Q: The target is the glutamate ligase domain of a Mur ligase family protein from Alphaproteobacteria: MRCNAIREGLTGFVSDPRDNPGRFNEFRYNGARVFIDFAHNPHSIAAVCDALSVFPSTRRFLMLSQPGDRSDQDIDEATTTALQFQPDLIVAAEIADYLRGRALSETPGLIEASAIAAGIKPENILHASSPSKGAKVILDQVQPGDLILLLVLSDRERVFETLAGP

The starting design is an 88-residue minibinder: MSRREQQRIIRRALRSAKKHKRLLRRLIRRTRSRSNRRAFKHWYRMFSKFERRFRRIDEDDDDQLEDSVFYFKLFVRDVLEEIRARLR

Folding the sequences together gives this model.
Amino acid sequence: MRCNAIREGLTGFVSDPRDNPGRFNEFRYNGARVFIDFAHNPHSIAAVCDALSVFPSTRRFLMLSQPGDRSDQDIDEATTTALQFQPDLIVAAEIADYLRGRALSETPGLIEASAIAAGIKPENILHASSPSKGAKVILDQVQPGDLILLLVLSDRERVFETLAGP
Amino acid sequence: MSRREQQRIIRRALRSAKKHKRLLRRLIRRTRSRSNRRAFKHWYRMFSKFERRFRRIDEDDDDQLEDSVFYFKLFVRDVLEEIRARLR
């Protein structure tokens, strides 16, 4: 699998949900650009943010989640790295199937704490009970010129369904 | 994959970054548009950032290499599309 992805990346890679579901999948929604990606470690997150830097934007929305088996330090690093995207609004999404021994709201709370420590105003940080609900909160308010990055590890099919519905 | 294959892929990516930086440097010198010059300079710096990422890939970390190549190719495609849009 990894060898195939590297070969495809060198020979004219196509980012289509059918070919690479959940990986830099680009959608248009109400004139906004929406990207879905499953990047979850700092190197991948930084690369996604760098790739998106080509696009102009009026506002930027970020959704992210972290599985509960990551250390507090890992969650902080991933969140801080994702802030390279310079979001105006952040949604910390719960992934209830991936609590891994943590309590509900624990990892979204850590994401929020990291974002606040990095200077994001609390009113610009939202929690969502799932990635699909977090995506809906963002998509209900997007406008032409907005750039949206949805970092989705779980519930990806429902997030795609949210994007498909007008 | 082997270290030889990994190094071949990295060298190919670095050559591509260098090629596009040369194109951007020419465009920076020739454009009379401040907005275009700002965008071209930004993309030039981003290609340099990708080069540094490629040079820092850990040995035998196929996932890091795969990710870097994937996003780099998309960045190249999108930069070229934006250049074309700004010139015509």

How does it sit?

A: Its second and third helices form the interface. Binder Phe70, Tyr71, Leu74 and Phe75 cover a largely hydrophobic patch that includes target Phe24, Ala47, Val48, Ala51 and Val54. Binder Lys49 and Arg53 form salt bridges with target Asp50, as do binder Glu66 and Asp67 with target Arg23. Every structure and outcome here is computed, not measured.

Q: Binder Trp43, in the second helix, rests against target Val54. Does Trp43Phe damage the interface?

A: No, predicted binding improves greatly, and this mutant becomes the best design so far. Phe43 still meets target Val54, the binder shifts, and its Lys73 gains contact with target Phe13. The smaller ring may let the helices settle more comfortably.

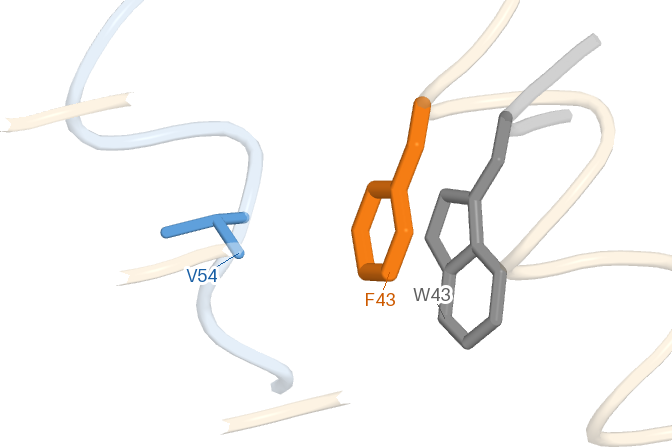
Trp43Phe beside target Val54, with the old side chain gray, the new one orange and target residues blue. Here and below, any dashes link polar atoms that lie close in one sampled model; a bond that most other predictions lack is treated as absent in the text.

Q: Binder Arg30, in the first helix, has no steady target contact, while Lys49 pairs with target Asp50 and hydrogen-bonds to target Gln84. Is Arg30Tyr with Lys49Tyr favourable?

A: No, it is predicted to be strongly unfavourable and is dropped. No reliable binding pose emerges. Tyrosine cannot replace the salt bridge to target Asp50, a plausible cause, though Arg30Tyr may contribute.

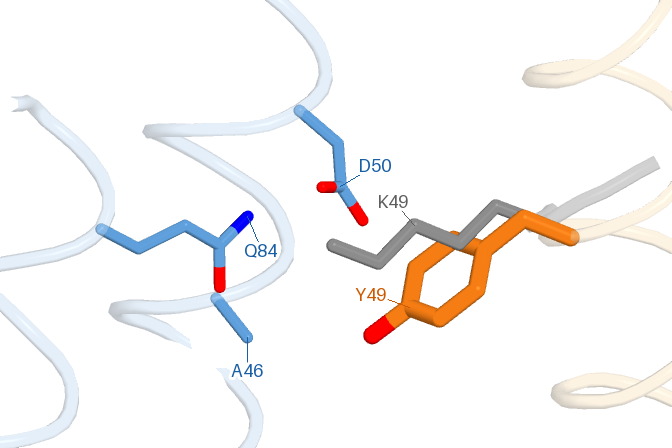
Lys49Tyr with target Ala46, Asp50 and Gln84.

Q: Binder Phe50 lies against target Asp50, and Phe72 makes no lasting contact. How do you rate Phe50Met with Phe72Ser?

A: Harmful, most likely, so neither is kept. Neither new residue holds onto the target. Methionine may lack the broad face needed here, and serine may weaken the binder's own packing.

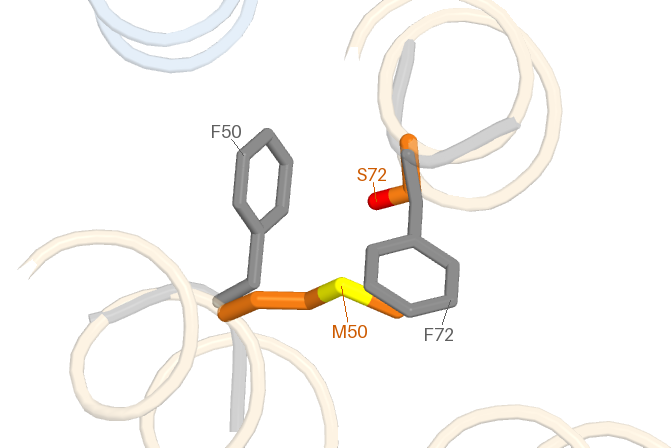
Phe50Met and Phe72Ser, with the old binder laid onto the new pose.

Q: Binder Ala13 is off the interface. Tyr71 nestles among target Phe24, Ala47 and Val48 and hydrogen-bonds to target Asp37. Is Ala13Val with Tyr71Phe tolerated without loss of affinity?

A: No, predicted affinity falls sharply, and both are discarded. Phe71 keeps the hydrophobic contacts and adds target Arg23 and Ala51, but has no hydroxyl for Asp37. The pose shifts, and binder Glu82 leaves target Val54. The missing hydrogen bond is the likeliest cause, although Val13, still off the interface, could disturb the fold.

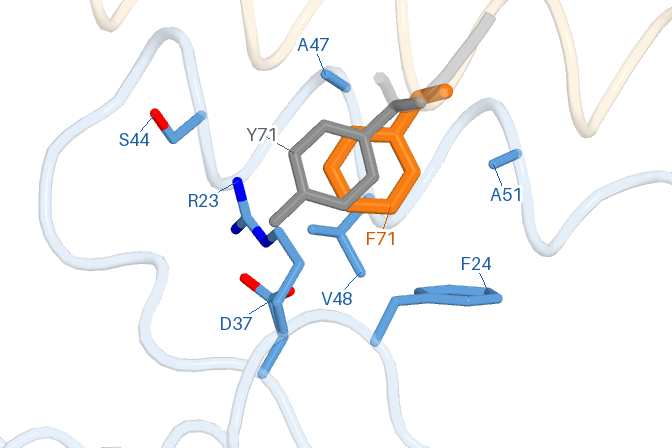
Tyr71Phe among target Arg23, Phe24, Asp37, Ala47, Val48 and Ala51.

Q: Binder Leu23 has no steady target contact. Asp67 forms a salt bridge with target Arg23 and a hydrogen bond with target Ser44. Do Leu23Ile and Asp67Glu damage the interface?

A: Yes, binding likely suffers, so they are left behind. Ile23 makes no contact either. Glu67 keeps the bond to target Ser44 but loses the salt bridge, despite its unchanged charge. Its extra length probably misplaces the carboxylate, and a few new contacts elsewhere do not compensate.

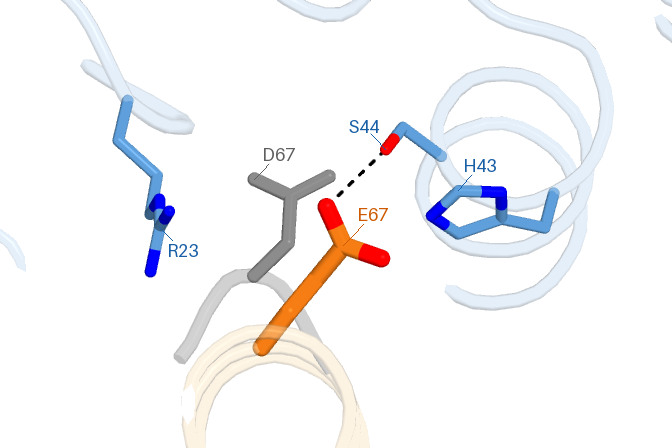
Asp67Glu with target Arg23, His43 and Ser44.

Q: Binder Phe50 touches target Asp50, and Leu74 touches target Phe24. Is Phe50Trp with Leu74Lys favourable?

A: Yes, the prediction is favourable, and this is now the best design so far. Trp50 spreads across target Ala47, Asp50 and Ala51, while Lys74 still lies against target Phe24, presumably using its hydrocarbon stem. The pose shifts, costing binder His42 its hydrogen bond to target Ser53. The broader ring may explain the gain, but neither edit is tested alone.

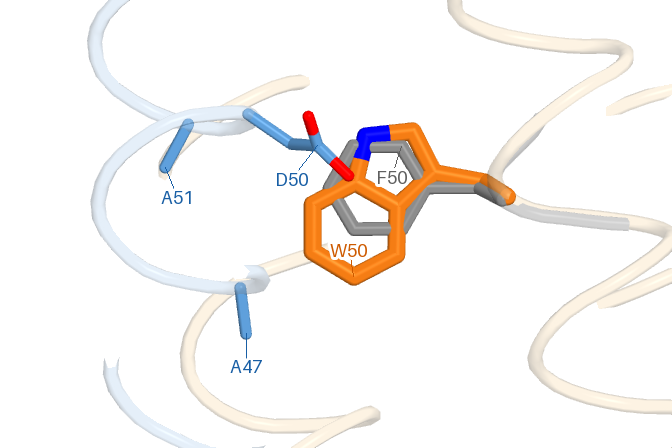
Phe50Trp with target Ala47, Asp50 and Ala51, the old binder laid onto the new pose.

Q: Binder Phe70 sits against target Asn20, Arg23 and Phe24, and Glu82 against target Val54. What is your rating of Phe70Tyr with Glu82Lys?

A: Very harmful, most likely, and the pair is not kept. Tyr70 hydrogen-bonds to the backbone of target Arg23 but gives up Asn20 and Phe24, and binder Glu66 loses its salt bridge. Lys82 touches target Phe55 and brings a positive charge near target Arg33. Lost aromatic packing and charge repulsion could both matter.

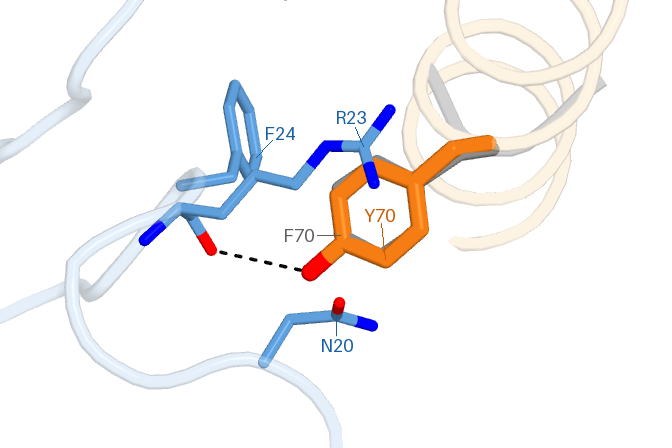
Phe70Tyr with target Asn20, Arg23 and Phe24.

Q: Binder Glu5 has no steady partner on the target, and Phe43 meets target Val54. Is Glu5Pro with Phe43Leu tolerated?

A: Yes, predicted affinity is about unchanged, and the best design so far stands. Pro5 stays off the interface, and Leu43 keeps the contact with target Val54. A medium-sized hydrophobic side chain seems sufficient there, aromatic or not.

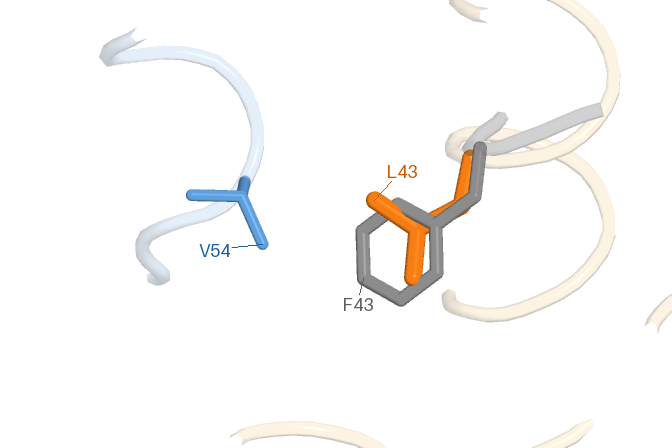
Phe43Leu beside target Val54.

Q: Binder Val76 makes no steady contact. Asp78 touches target Val54 and Phe55 and lies near target Glu26. Do Val76Ile and Asp78Asn hurt the interface?

A: No, they likely benefit binding, and this mutant becomes the best design so far. Asn78 keeps the packing, removes the like-charge pairing with target Glu26 and hydrogen-bonds to the backbone of target Ala51. Binder Glu81 gains a salt bridge to target Arg33 and Glu82 reaches target Pro56, although Trp50 loses target Ala51 and Met46 loses target Ser53. The neutral amide probably drives the gain, but Ile76, off the interface, could help indirectly.

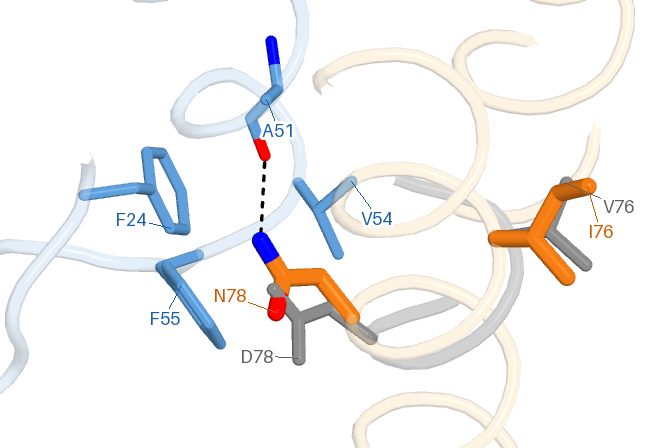
Asp78Asn and Val76Ile with target Phe24, Ala51, Val54 and Phe55.

Q: Binder Arg12, in the first helix, leans on target Leu10. Is Arg12Met a favourable change?

A: It is predicted to be neutral and is not adopted. Met12 lets go of target Leu10, and binder Val69 loses target Phe13. These contacts appear to contribute little.

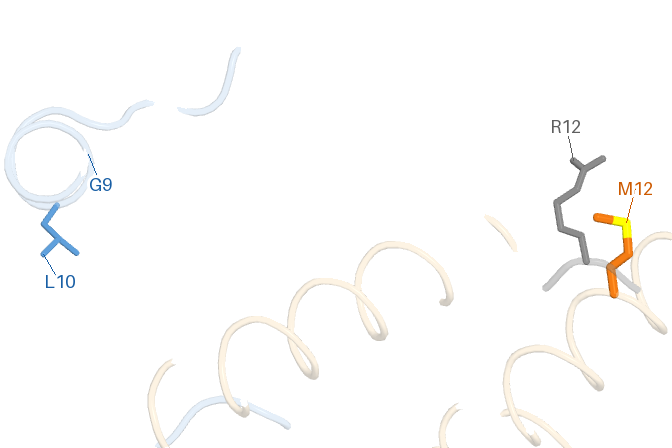
Arg12Met near target Gly9 and Leu10.

Q: Binder Val79 and Glu82 both touch target Val54, and Glu82 also meets target Pro56. Rate Val79Ala with Glu82Leu.

A: Harmful, most likely, so both are dropped. Ala79 only grazes target Val54, and Leu82 trades target Pro56 for Phe55. The binder shifts, its Asn78 leaves target Val54, and its Glu81 loses the salt bridge. Thinner packing around Val54 may loosen this end of the helix, though either edit could be responsible.

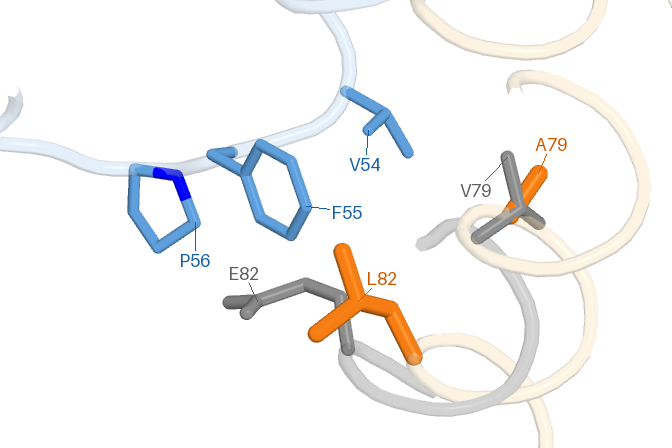
Glu82Leu and Val79Ala with target Val54, Phe55 and Pro56.

Q: Binder Arg12 touches target Leu10, while Asn78 bonds to the backbone of target Ala51 and touches Val54 and Phe55. Does affinity survive Arg12His with Asn78His?

A: No, the predicted loss is large, and the mutant is set aside. His12 makes no steady contact. His78 reaches target Phe24 but loses the backbone bond, and in the shifted pose binder Glu81 and Glu82 part from target Arg33 and Pro56. Since Arg12Met gives up Leu10 harmlessly, the bulkier ring at 78 is the stronger suspect.

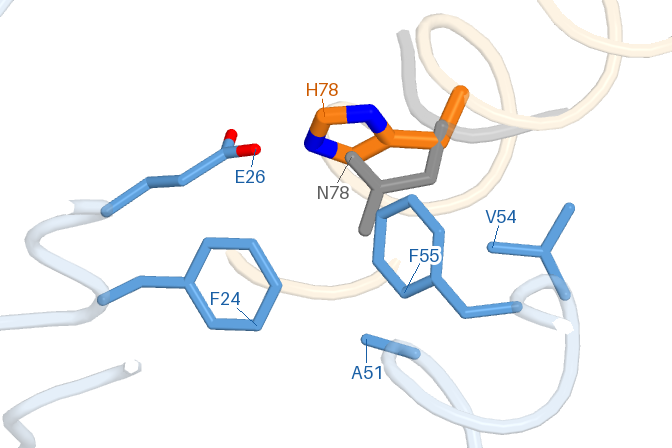
Asn78His with target Phe24, Glu26, Ala51, Val54 and Phe55.

Q: Returning to binder Arg12 and its contact with target Leu10, does Arg12Ser damage the interface?

A: No, binding likely holds, though with no gain to carry forward. Ser12 makes no steady contact, the pose shifts, and binder Val69 again leaves target Phe13. This position seems to need neither length nor charge.

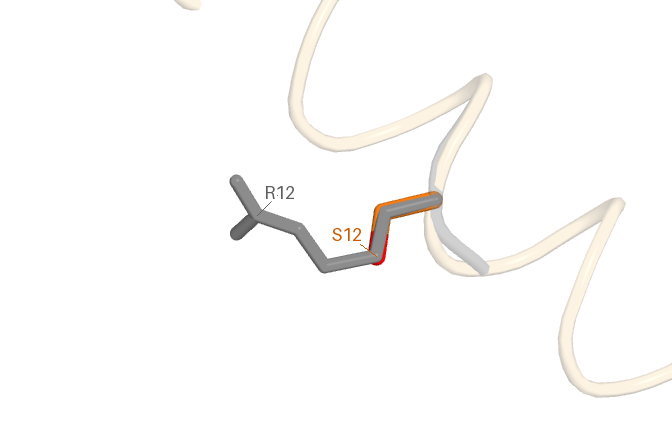
Arg12Ser, with the old binder laid onto the new pose.

Q: Binder Leu65 just brushes target Phe13, and Phe75 covers target Ala51 and Val54. Is Leu65Phe with Phe75Val favourable?

A: Neither favourable nor harmful in the prediction, so the best design so far is unchanged. Phe65 has no steady contact, and Val75 keeps only target Ala51. Binder Val69 loses target Phe13, while Trp50 gains a hydrogen bond to target Asp50. That bond may offset the lost packing, or the other residues around Val54 may suffice.

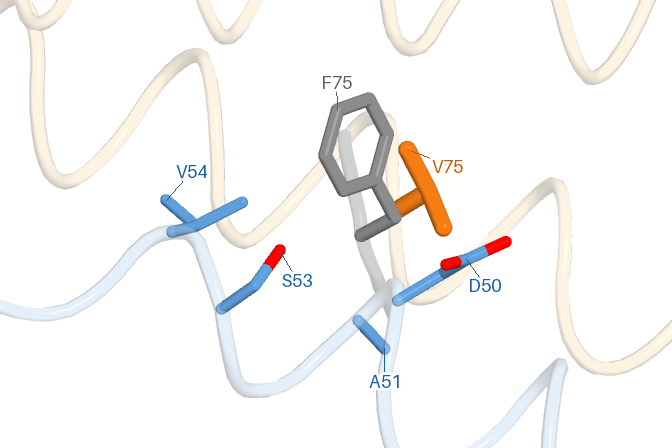
Phe75Val with target Asp50, Ala51, Ser53 and Val54.

Q: Binder Glu66 touches target Phe13 and pairs with target Arg23. Asn78 has its backbone bond to target Ala51, beside Val54 and Phe55. How would you rate Glu66Arg with Asn78Leu?

A: Harmful, most likely, and neither is retained. Arg66 loses both contacts, as might be expected of a positive charge facing an arginine. Leu78 adds target Phe24 but cannot make the side-chain hydrogen bond. As with His78, the pose shifts and the contacts with target Arg33 and Pro56 vanish. Both edits may cost something.

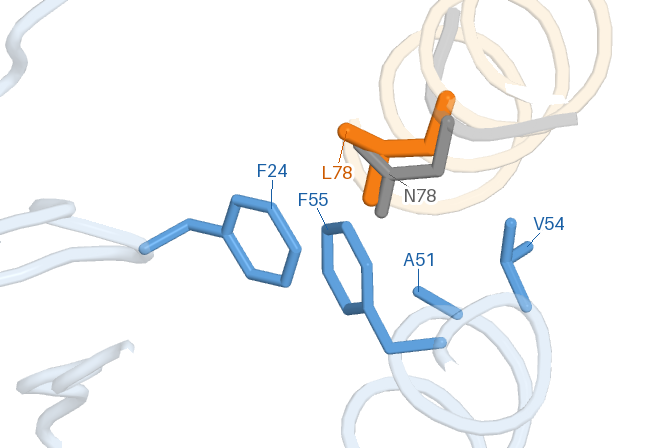
Asn78Leu with target Phe24, Ala51, Val54 and Phe55.

Q: Binder Lys49 pairs with target Asp50, and Asp67 engages target Arg23 and Ser44. Is Lys49Asn with Asp67Phe tolerated?

A: No, predicted affinity drops steeply, and the edits are discarded. Asn49 has no steady contact. Phe67 lies against target Arg23 without the salt bridge or the Ser44 bond, and binder Glu66 loses its salt bridge too. Weakening both charged anchors probably explains the drop.

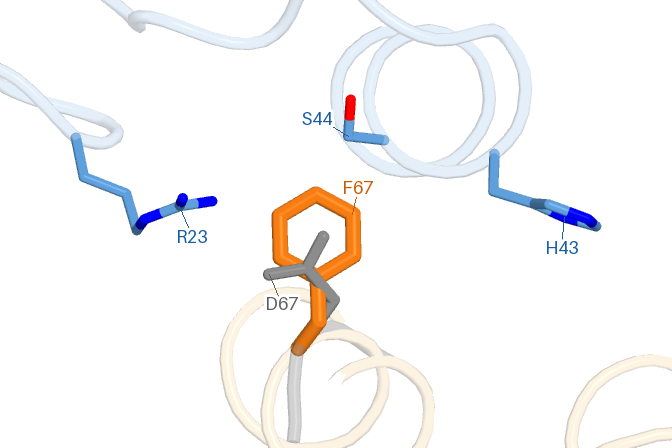
Asp67Phe with target Arg23, His43 and Ser44.

Q: Which design is best overall?

A: The one carrying Trp43Phe, Phe50Trp, Leu74Lys, Val76Ile and Asp78Asn. It is predicted to bind far better than the start, with a confidently modelled interface.

Its sequence is: MSRREQQRIIRRALRSAKKHKRLLRRLIRRTRSRSNRRAFKHFYRMFSKWERRFRRIDEDDDDQLEDSVFYFKKFIRNVLEEIRARLR

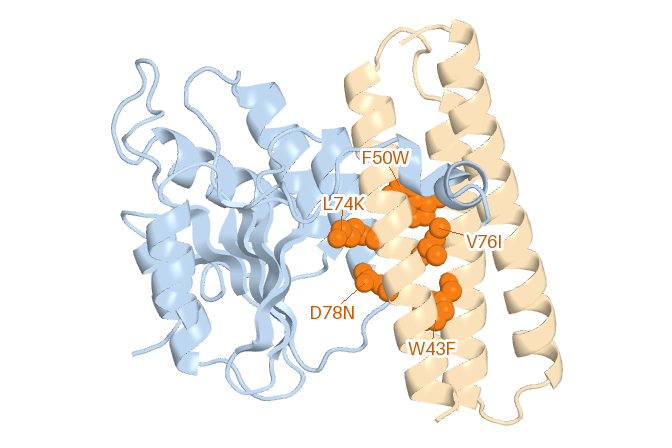
The final complex, with the target pale blue, the binder pale orange and side chains that differ from the start as orange spheres.

Q: What does this target want from a binder?

A: The predictions favor a hydrophobic centre held by well-placed polar contacts, though most of the evidence comes from paired edits. In the centre, they favor binder Phe70 against target Phe24, Tyr71 with its hydroxyl on target Asp37, and Trp50 across target Ala47 and Asp50. Against target Val54, they favor phenylalanine or leucine over tryptophan at binder position 43, along with Val79 and Glu82. Binder Asn78 offers a compact, neutral donor to the backbone of target Ala51.

Around that centre, they favor binder Lys49 and Arg53 facing target Asp50, Glu66 and the short Asp67 facing target Arg23, and Glu81 facing target Arg33. Binder position 12 appears permissive, and position 75 accepts a smaller hydrophobic residue. The predictions argue against placing like charges near target Arg23, Glu26 or Arg33, and against trading the salt bridges or the hydrogen bonds of binder Tyr71 and Asn78 for extra packing.